Target, an acylneuraminate cytidylyltransferase family protein from Alphaproteobacteria: MKLAAVIVSRKDSVRIQYKSRKKIKNQSLVERKISQLKKVKSLNKIYLGTNDLSLKKLSKKYKINFVKRENKYCDEKKTSANQMVKNMLKFVDADIILWAHPTNPFIDHKIYEKAIKLFKRSTKKFDSLFSATLIKNHFWSHKKKPINHNPFSKKHIVSSKLPAIFAQNGGIFIRFKKDMIKDGRFVGNKPYIFSVNEIEGWDLDHPWQLETARTLVKFKYVK

Starting design, a 65-residue minibinder: SRRFGTVRLRVRRSEIRRARRFFDALAERLGLDPSDPDAYHINLFRLSKNRYLVFFVFDERKIKN

This is the structural model for those sequences.
Amino acid sequence: MKLAAVIVSRKDSVRIQYKSRKKIKNQSLVERKISQLKKVKSLNKIYLGTNDLSLKKLSKKYKINFVKRENKYCDEKKTSANQMVKNMLKFVDADIILWAHPTNPFIDHKIYEKAIKLFKRSTKKFDSLFSATLIKNHFWSHKKKPINHNPFSKKHIVSSKLPAIFAQNGGIFIRFKKDMIKDGRFVGNKPYIFSVNEIEGWDLDHPWQLETARTLVKFKYVK
Amino acid sequence: SRRFGTVRLRVRRSEIRRARRFFDALAERLGLDPSDPDAYHINLFRLSKNRYLVFFVFDERKIKN
Repeated sequence: MKLAAVIVSRKDSVRIQYKSRKKIKNQSLVERKISQLKKVKSLNKIYLGTNDLSLKKLSKKYKINFVKRENKYCDEKKTSANQMVKNMLKFVDADIILWAHPTNPFIDHKIYEKAIKLFKRSTKKFDSLFSATLIKNHFWSHKKKPINHNPFSKKHIVSSKLPAIFAQNGGIFIRFKKDMIKDGRFVGNKPYIFSVNEIEGWDLDHPWQLETARTLVKFKYVK
Repeated sequence: SRRFGTVRLRVRRSEIRRARRFFDALAERLGLDPSDPDAYHINLFRLSKNRYLVFFVFDERKIKN
């Protein structure tokens, strides 16, 4: 069975302007993700889909497949995410899709290989895989009151009794192409939840998250 | 409405001081005022015998880019 990674990006972003061009360790987020995926030996093909034609040079540099995305599929106000996924997959020649967002910069090739292996051996029970982080959260009300903790206490708070939740981080989605193109969804009805830690699953949606990622690299908590 | 950001580091006991220095540096990079009690907080939680969570929580509206 043929396995392809799909990276999508667009020329502009709402919360981080030109997000795909922002850099960590002198590489744009898109280039960083491409270089990580090129190390994944289980992948047969890598596709970069974008409406930013300046990125075609990256597809040539790394010898990956380039897909020009029409602007309407990059506009969330005009086209649903499901329609965008269905359209993108028309250009992808594969049986299994690994959807990899550049905004999770610390999902490396070792993590992708582990996720692929788990998906392939679990297809009798699970129809998809997504990455998540198990979180024991300290919840706050909108009135600035803690719900289940006191973070301003002078005493240590034992966190082992806090409820834990899987928080989907968008870093990894794996599904059969035939299913994903049919409904445009990354996650099927019987997903495998693939656990990653908070750093591995770090997501870049707001400018402070990008600054956090850069600080994590500077302090060598992550490469 | 109001939004809190959080960053968490899981560390051994011997690494707690380094993690606090990391969050002090991050607060500075975000322009969060350490003298403002509503800007941010660095909390320490014990997870197990030698496992700790250093928990940074801040008000996103207090960030100065």

The site was a mostly helical stretch near the target's C-terminus, with Trp202 and Trp208 at one end and Phe219 and Tyr221 at the other. The binder's first helix lay along it, using Arg18, Phe22, Ala25, Leu26, Arg29 and Leu30. Its first strand added Val7 and Leu9, plus salt bridges from Arg8 and Arg10 to target Glu198, while binder Phe58, Glu60 and Ile63 gathered around Trp208. Throughout, residues numbered above 65 are the target's and the rest are the binder's.

All structures and binding effects here were computed, so treat them as plausible guesses rather than measurements.

## Design 1: R10Q+R29A+R46K

The predicted effect of R10Q+R29A+R46K on binding was detrimental, so the starting design remained the current lead. Gln10 lost the salt bridge to target Glu198. Ala29 still touched Glu211 but gave up the salt bridge to it and the packing against Thr215. Position 46 had hardly been involved. Losing these charge pairs probably outweighed any relief from removing a positive charge near target Lys218.

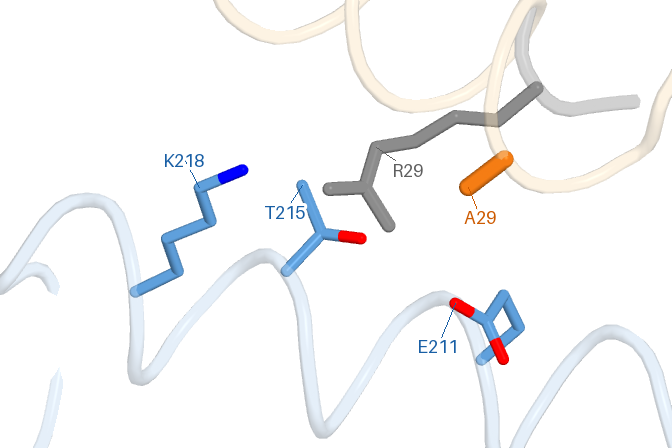
R29A near target Glu211, Thr215 and Lys218, with the old side chain gray, the new one orange and target residues blue. Dashes in these pictures mark polar contacts in a single prediction; the text follows the consensus of the predictions, so the two can differ.

## Design 2: L9F+R21Y+F45Y

L9F+R21Y+F45Y was predicted to make the binder neither tighter nor looser than the current lead, and was not kept. Phe9 retained leucine's contacts with target Ile199 and Tyr221 and also reached Leu216. The new tyrosines made no lasting contact, where the old residues had only grazed the target. Position 9 seemed to accept a larger hydrophobic side chain without obvious benefit.

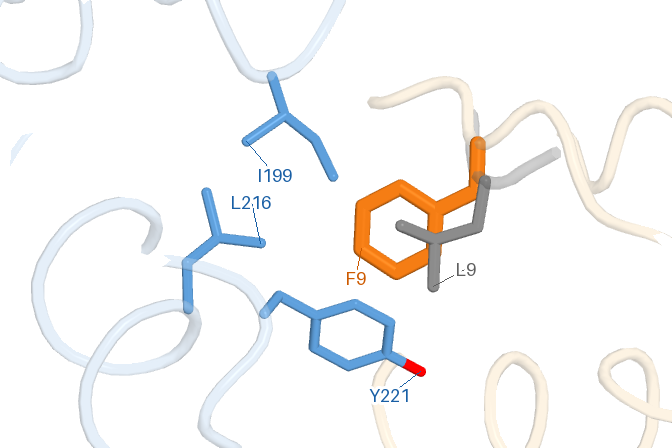
L9F beside target Ile199, Leu216 and Tyr221.

## Design 3: R8Y+R18L+R29Q

With R8Y+R18L+R29Q in place, modelled binding was far weaker than for the current lead. Tyr8 rested against target Glu198 but could not form a salt bridge. Leu18 touched Phe219, without arginine's hydrogen bond to that residue's backbone or its contact with Tyr221. Gln29 scarcely reached Glu211 or Thr215. New hydrogen bonds from Arg10 apparently did not compensate. As in design 1, stripping arginines from the target's glutamates was a plausible cause.

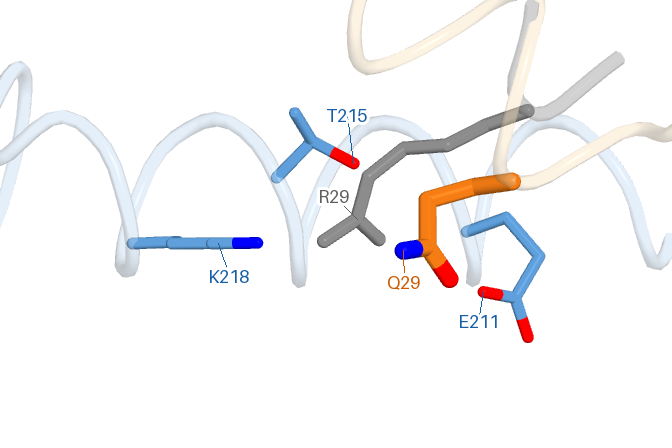
R29Q beside target Glu211, Thr215 and Lys218.

## Design 4: L44Q+R46W+F58W

The computed effect of L44Q+R46W+F58W was severely detrimental. Leu44 and Arg46 had only brushed the target around Ile157, whereas Phe58 had sat against Trp208. The variant could not be placed reliably, leaving no new contacts to interpret. A bulkier ring at 58 may have crowded Trp208, though the other replacements could also have been responsible.

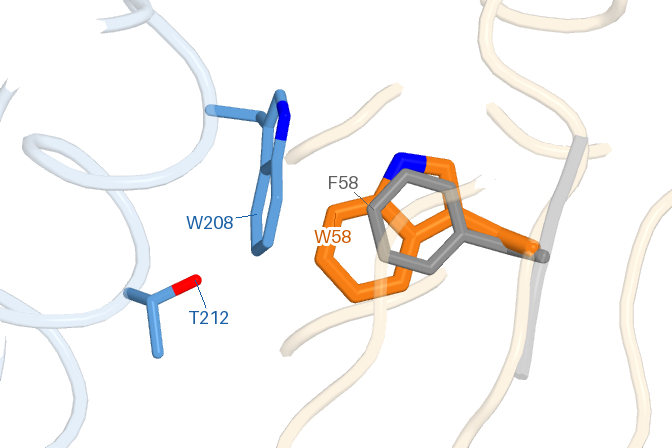
F58W overlaid on the earlier design's pose, with target Trp208 and Thr212.

## Design 5: L44Q+R46L

L44Q+R46L left predicted binding essentially unchanged, and the current lead stood. The faint contacts with target Ile157 and Val158 disappeared, as did Arg29's packing against Thr215. Since Gln44 was tolerated here, one or both tryptophans became the likelier explanation for design 4.

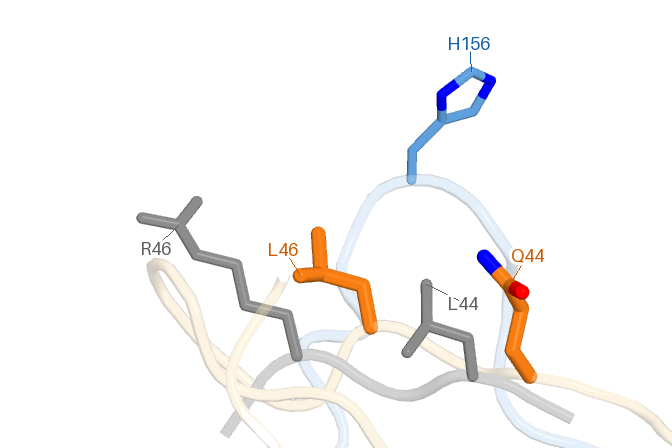
R46L and L44Q with target His156.

## Design 6: L26F+P37A+H41D

With L26F+P37A+H41D, binding was expected to be much weaker than for the current lead, and no dependable binding mode emerged. Of the replaced residues, only Leu26 had been in steady contact, against target Thr212 and Thr215. A phenyl ring may not have fitted between the helices, although the other replacements could have disturbed the binder's fold.

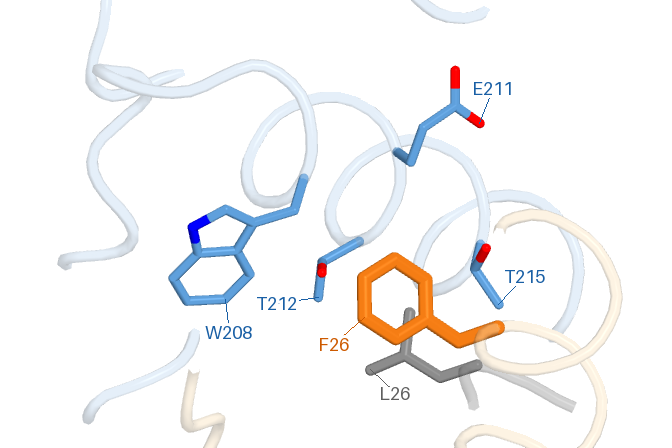
L26F among target Trp208, Glu211, Thr212 and Thr215.

## Design 7: R3Y+F4K+F58I

The predicted effect of R3Y+F4K+F58I was favorable, and this design became the current lead. Ile58 packed against target Trp208 as phenylalanine had, so an aromatic ring appeared unnecessary there. Neither Tyr3 nor Lys4 held a contact, and Arg29 stopped packing against Thr215. The contacts did not explain the gain.

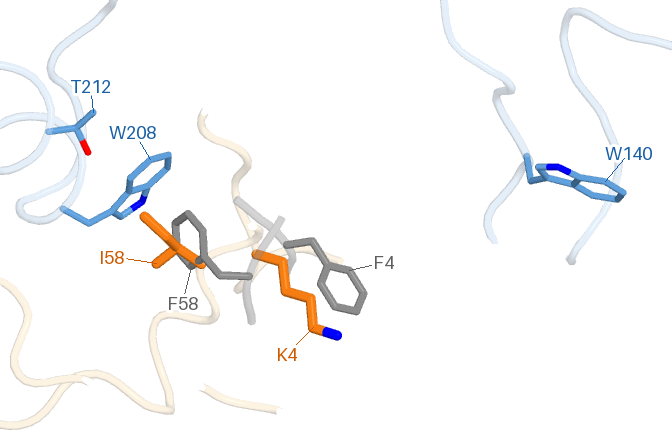
F58I and F4K with target Trp140, Trp208 and Thr212.

## Design 8: T6S+L9K+L26M

T6S+L9K+L26M gave what was predicted to be a far looser binder than the current lead, with no trustworthy placement on the target. Leu9 had leaned on target Tyr221 and Leu26 on Glu211, Thr212 and Thr215, while Thr6 had been marginal. Putting a charge into the hydrophobic contact at 9 was one likely problem. Losing Leu26, as in design 6, was another.

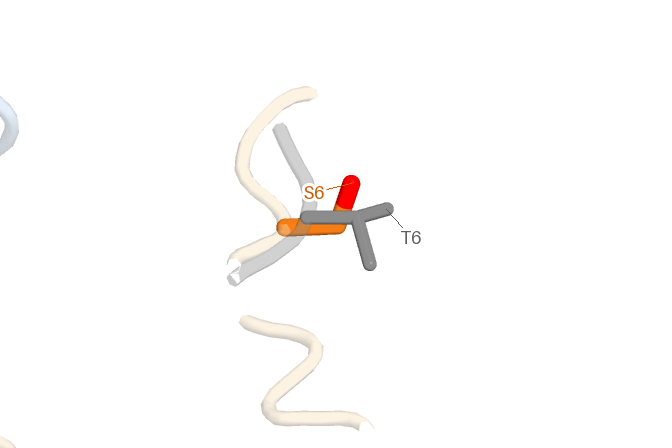
T6S overlaid on the earlier design's pose, with no target residue near enough to draw.

## Design 9: F22M+I58E+E60D

With F22M+I58E+E60D in place, computed binding fell far below that of the current lead. Met22 kept most of phenylalanine's partners but missed target Leu216. Glu58 no longer engaged Trp208, and the shorter Asp60 lost both its hydrogen bond and its packing there. The salt bridge from Arg10 to Glu198 also went. A carboxylate is a poor cover for an indole face, so uncovering Trp208 probably contributed.

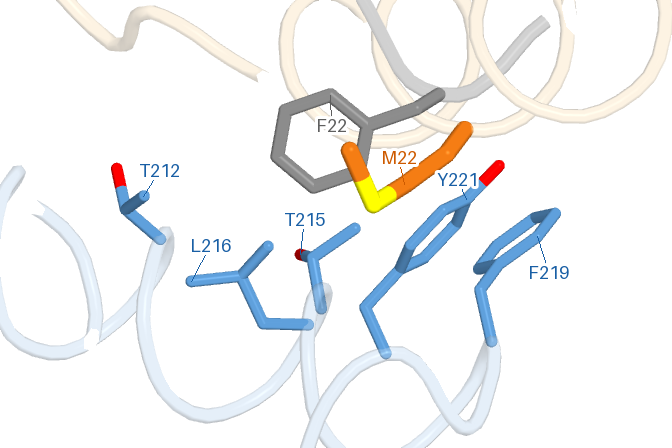
F22M among target Thr215, Leu216, Phe219 and Tyr221.

## Design 10: R18N+E60R

The modelled effect of R18N+E60R was neutral, so the pair was not adopted. Asn18 hydrogen-bonded to target Tyr221, in place of arginine's packing there and its bond to the Phe219 backbone. Arg60 still lay against Trp208, but its hydrogen bond went to His206. That a charge reversal was tolerated suggested that reach mattered more than charge at 60.

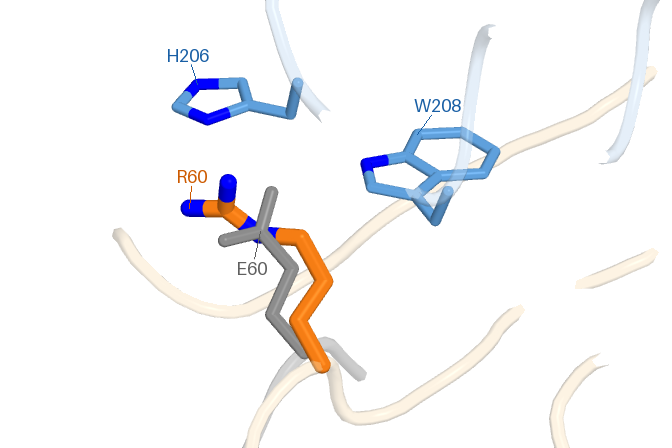
E60R beside target His206 and Trp208.

## Design 11: A25E+E60R

A25E+E60R was predicted to make the binder tighter, and both replacements joined the current lead. Ala25 had touched only target Phe219. Glu25 kept that contact, packed against Lys218 and formed a salt bridge with it. Arg60 behaved as in the neutral design 10, which made the new charge pair the likelier source of the gain, although A25E was never tried alone.

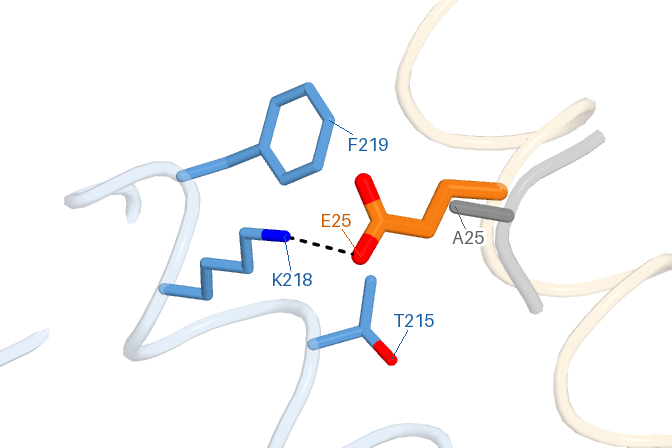
A25E beside target Thr215, Lys218 and Phe219.

## Design 12: F22R+E25N+R60Y

With F22R+E25N+R60Y, predicted binding was far weaker than for the current lead, and the complex was too uncertain to read. Phe22 had nestled among target Thr215, Leu216, Phe219 and Tyr221, a largely nonpolar patch that presumably suited arginine poorly. Neutral Asn25 could not keep the salt bridge to Lys218, and Arg60's contacts with His206 and Trp208 were also at stake.

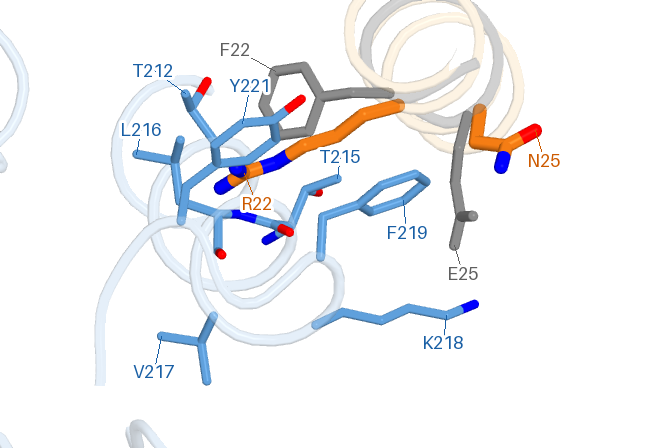
F22R and E25N overlaid on the earlier design's pose, near target Thr215, Leu216, Lys218, Phe219 and Tyr221.

## Design 13: R18H+D24R

The effect of R18H+D24R on computed binding was neutral, leaving the current lead in place. His18 traded arginine's hydrogen bond to the target Phe219 backbone for packing against Phe219 and Tyr221, and Ala19 and Arg21 picked up contacts with the same pair. Position 24 stayed out of the interface. The exchange appeared roughly even.

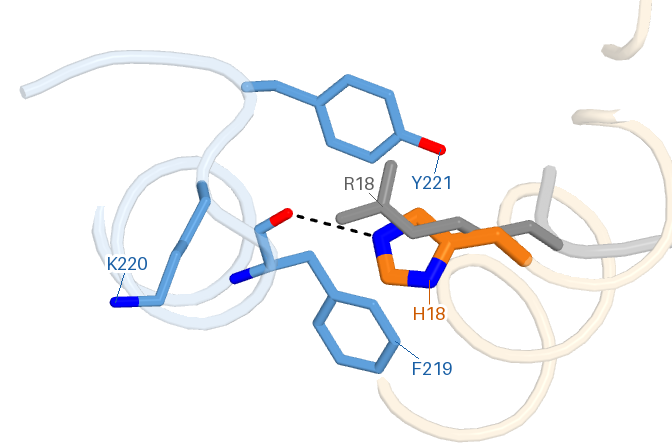
R18H beside target Phe219, Lys220 and Tyr221.

## Design 14: R18H+N50D+I58L

R18H+N50D+I58L was expected to give a tighter binder, and this design became the current lead. His18 again lay against target Phe219 and Tyr221, this time also hydrogen-bonding to Tyr221. Leu58 kept the Trp208 contact, Leu9 regained Ile199, and position 50 had no steady partner before or after. Because His18 had also appeared in a neutral design, the gain could have come from Leu58, Asp50 or the combination.

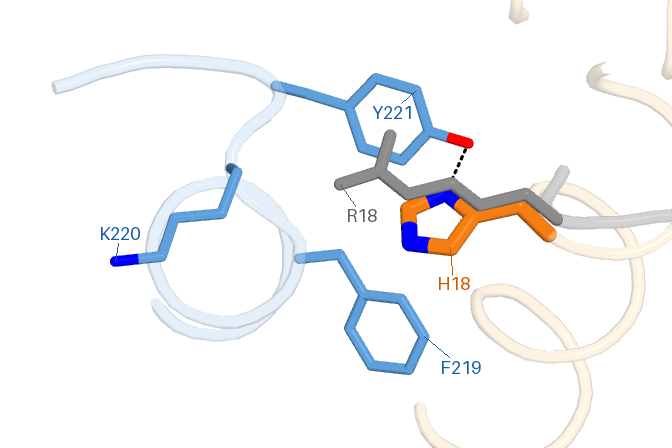
R18H with target Phe219, Lys220 and Tyr221.

## Design 15: V7W+H18V+L30F

With V7W+H18V+L30F in place, modelled binding was much weaker than for the current lead. Val7 had fitted among target Trp202, Trp208 and Thr212, but Trp7 reached only Trp208. Val18 lost Tyr221, while Phe30 kept leucine's partners. Leu9 also parted from Ile199, Arg10 from Glu198 and Leu26 from Glu211, suggesting that the added bulk pushed the first strand away.

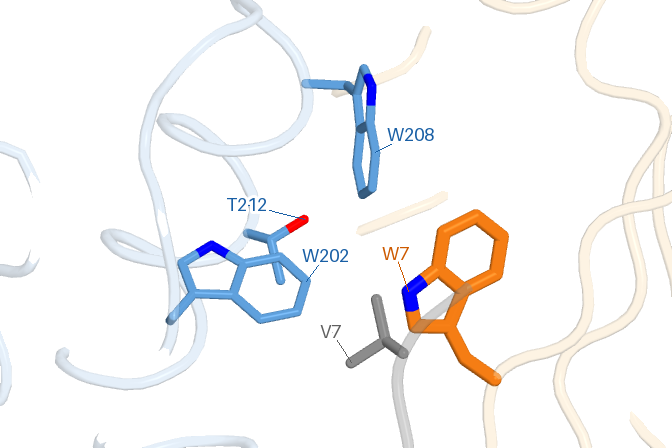
V7W among target Trp202, Trp208 and Thr212.

## The resulting binder

The best overall was design 14, predicted to bind far better than the start, with a confidently modelled interface. Relative to the start, it carried R3Y+F4K+R18H+A25E+N50D+F58L+E60R.

Final sequence: SRYKGTVRLRVRRSEIRHARRFFDELAERLGLDPSDPDAYHINLFRLSKDRYLVFFVLDRRKIKN

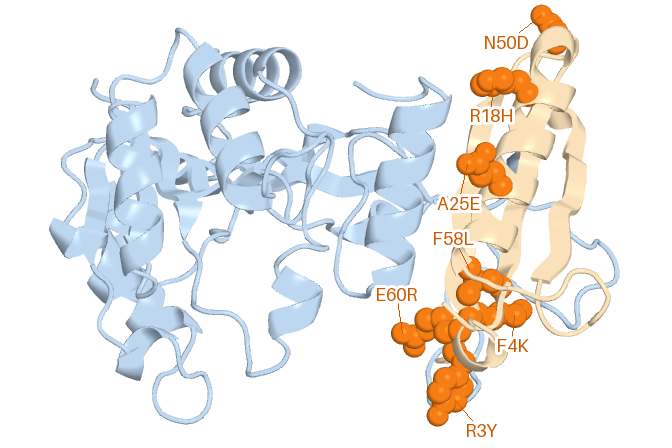
The whole final complex, with the target pale blue, the binder pale orange and side chains that differ from the start as orange spheres.

The predictions favored a closely fitted hydrophobic core on the binder: a small side chain such as valine at 7, leucine or phenylalanine at 9, phenylalanine at 22 and leucine at 26. They favored covering target Trp208 with Leu30, Ile63, an aliphatic residue at 58 and a long, hydrogen-bonding side chain at 60.

Around that core they favored complementary charges, with binder Arg10 facing target Glu198, Arg29 facing Glu211 and Glu25 facing Lys218. Position 18 accepted arginine, asparagine or histidine, each able to hydrogen-bond to Phe219 or Tyr221.

The changes to avoid were large aromatics at 7 or 26, tryptophan at 58, charges at 9, 22 or 58, aliphatic residues at 18, and loss of the salt bridges. Each of these came bundled with other replacements, so the overall pattern is better supported than any single rule.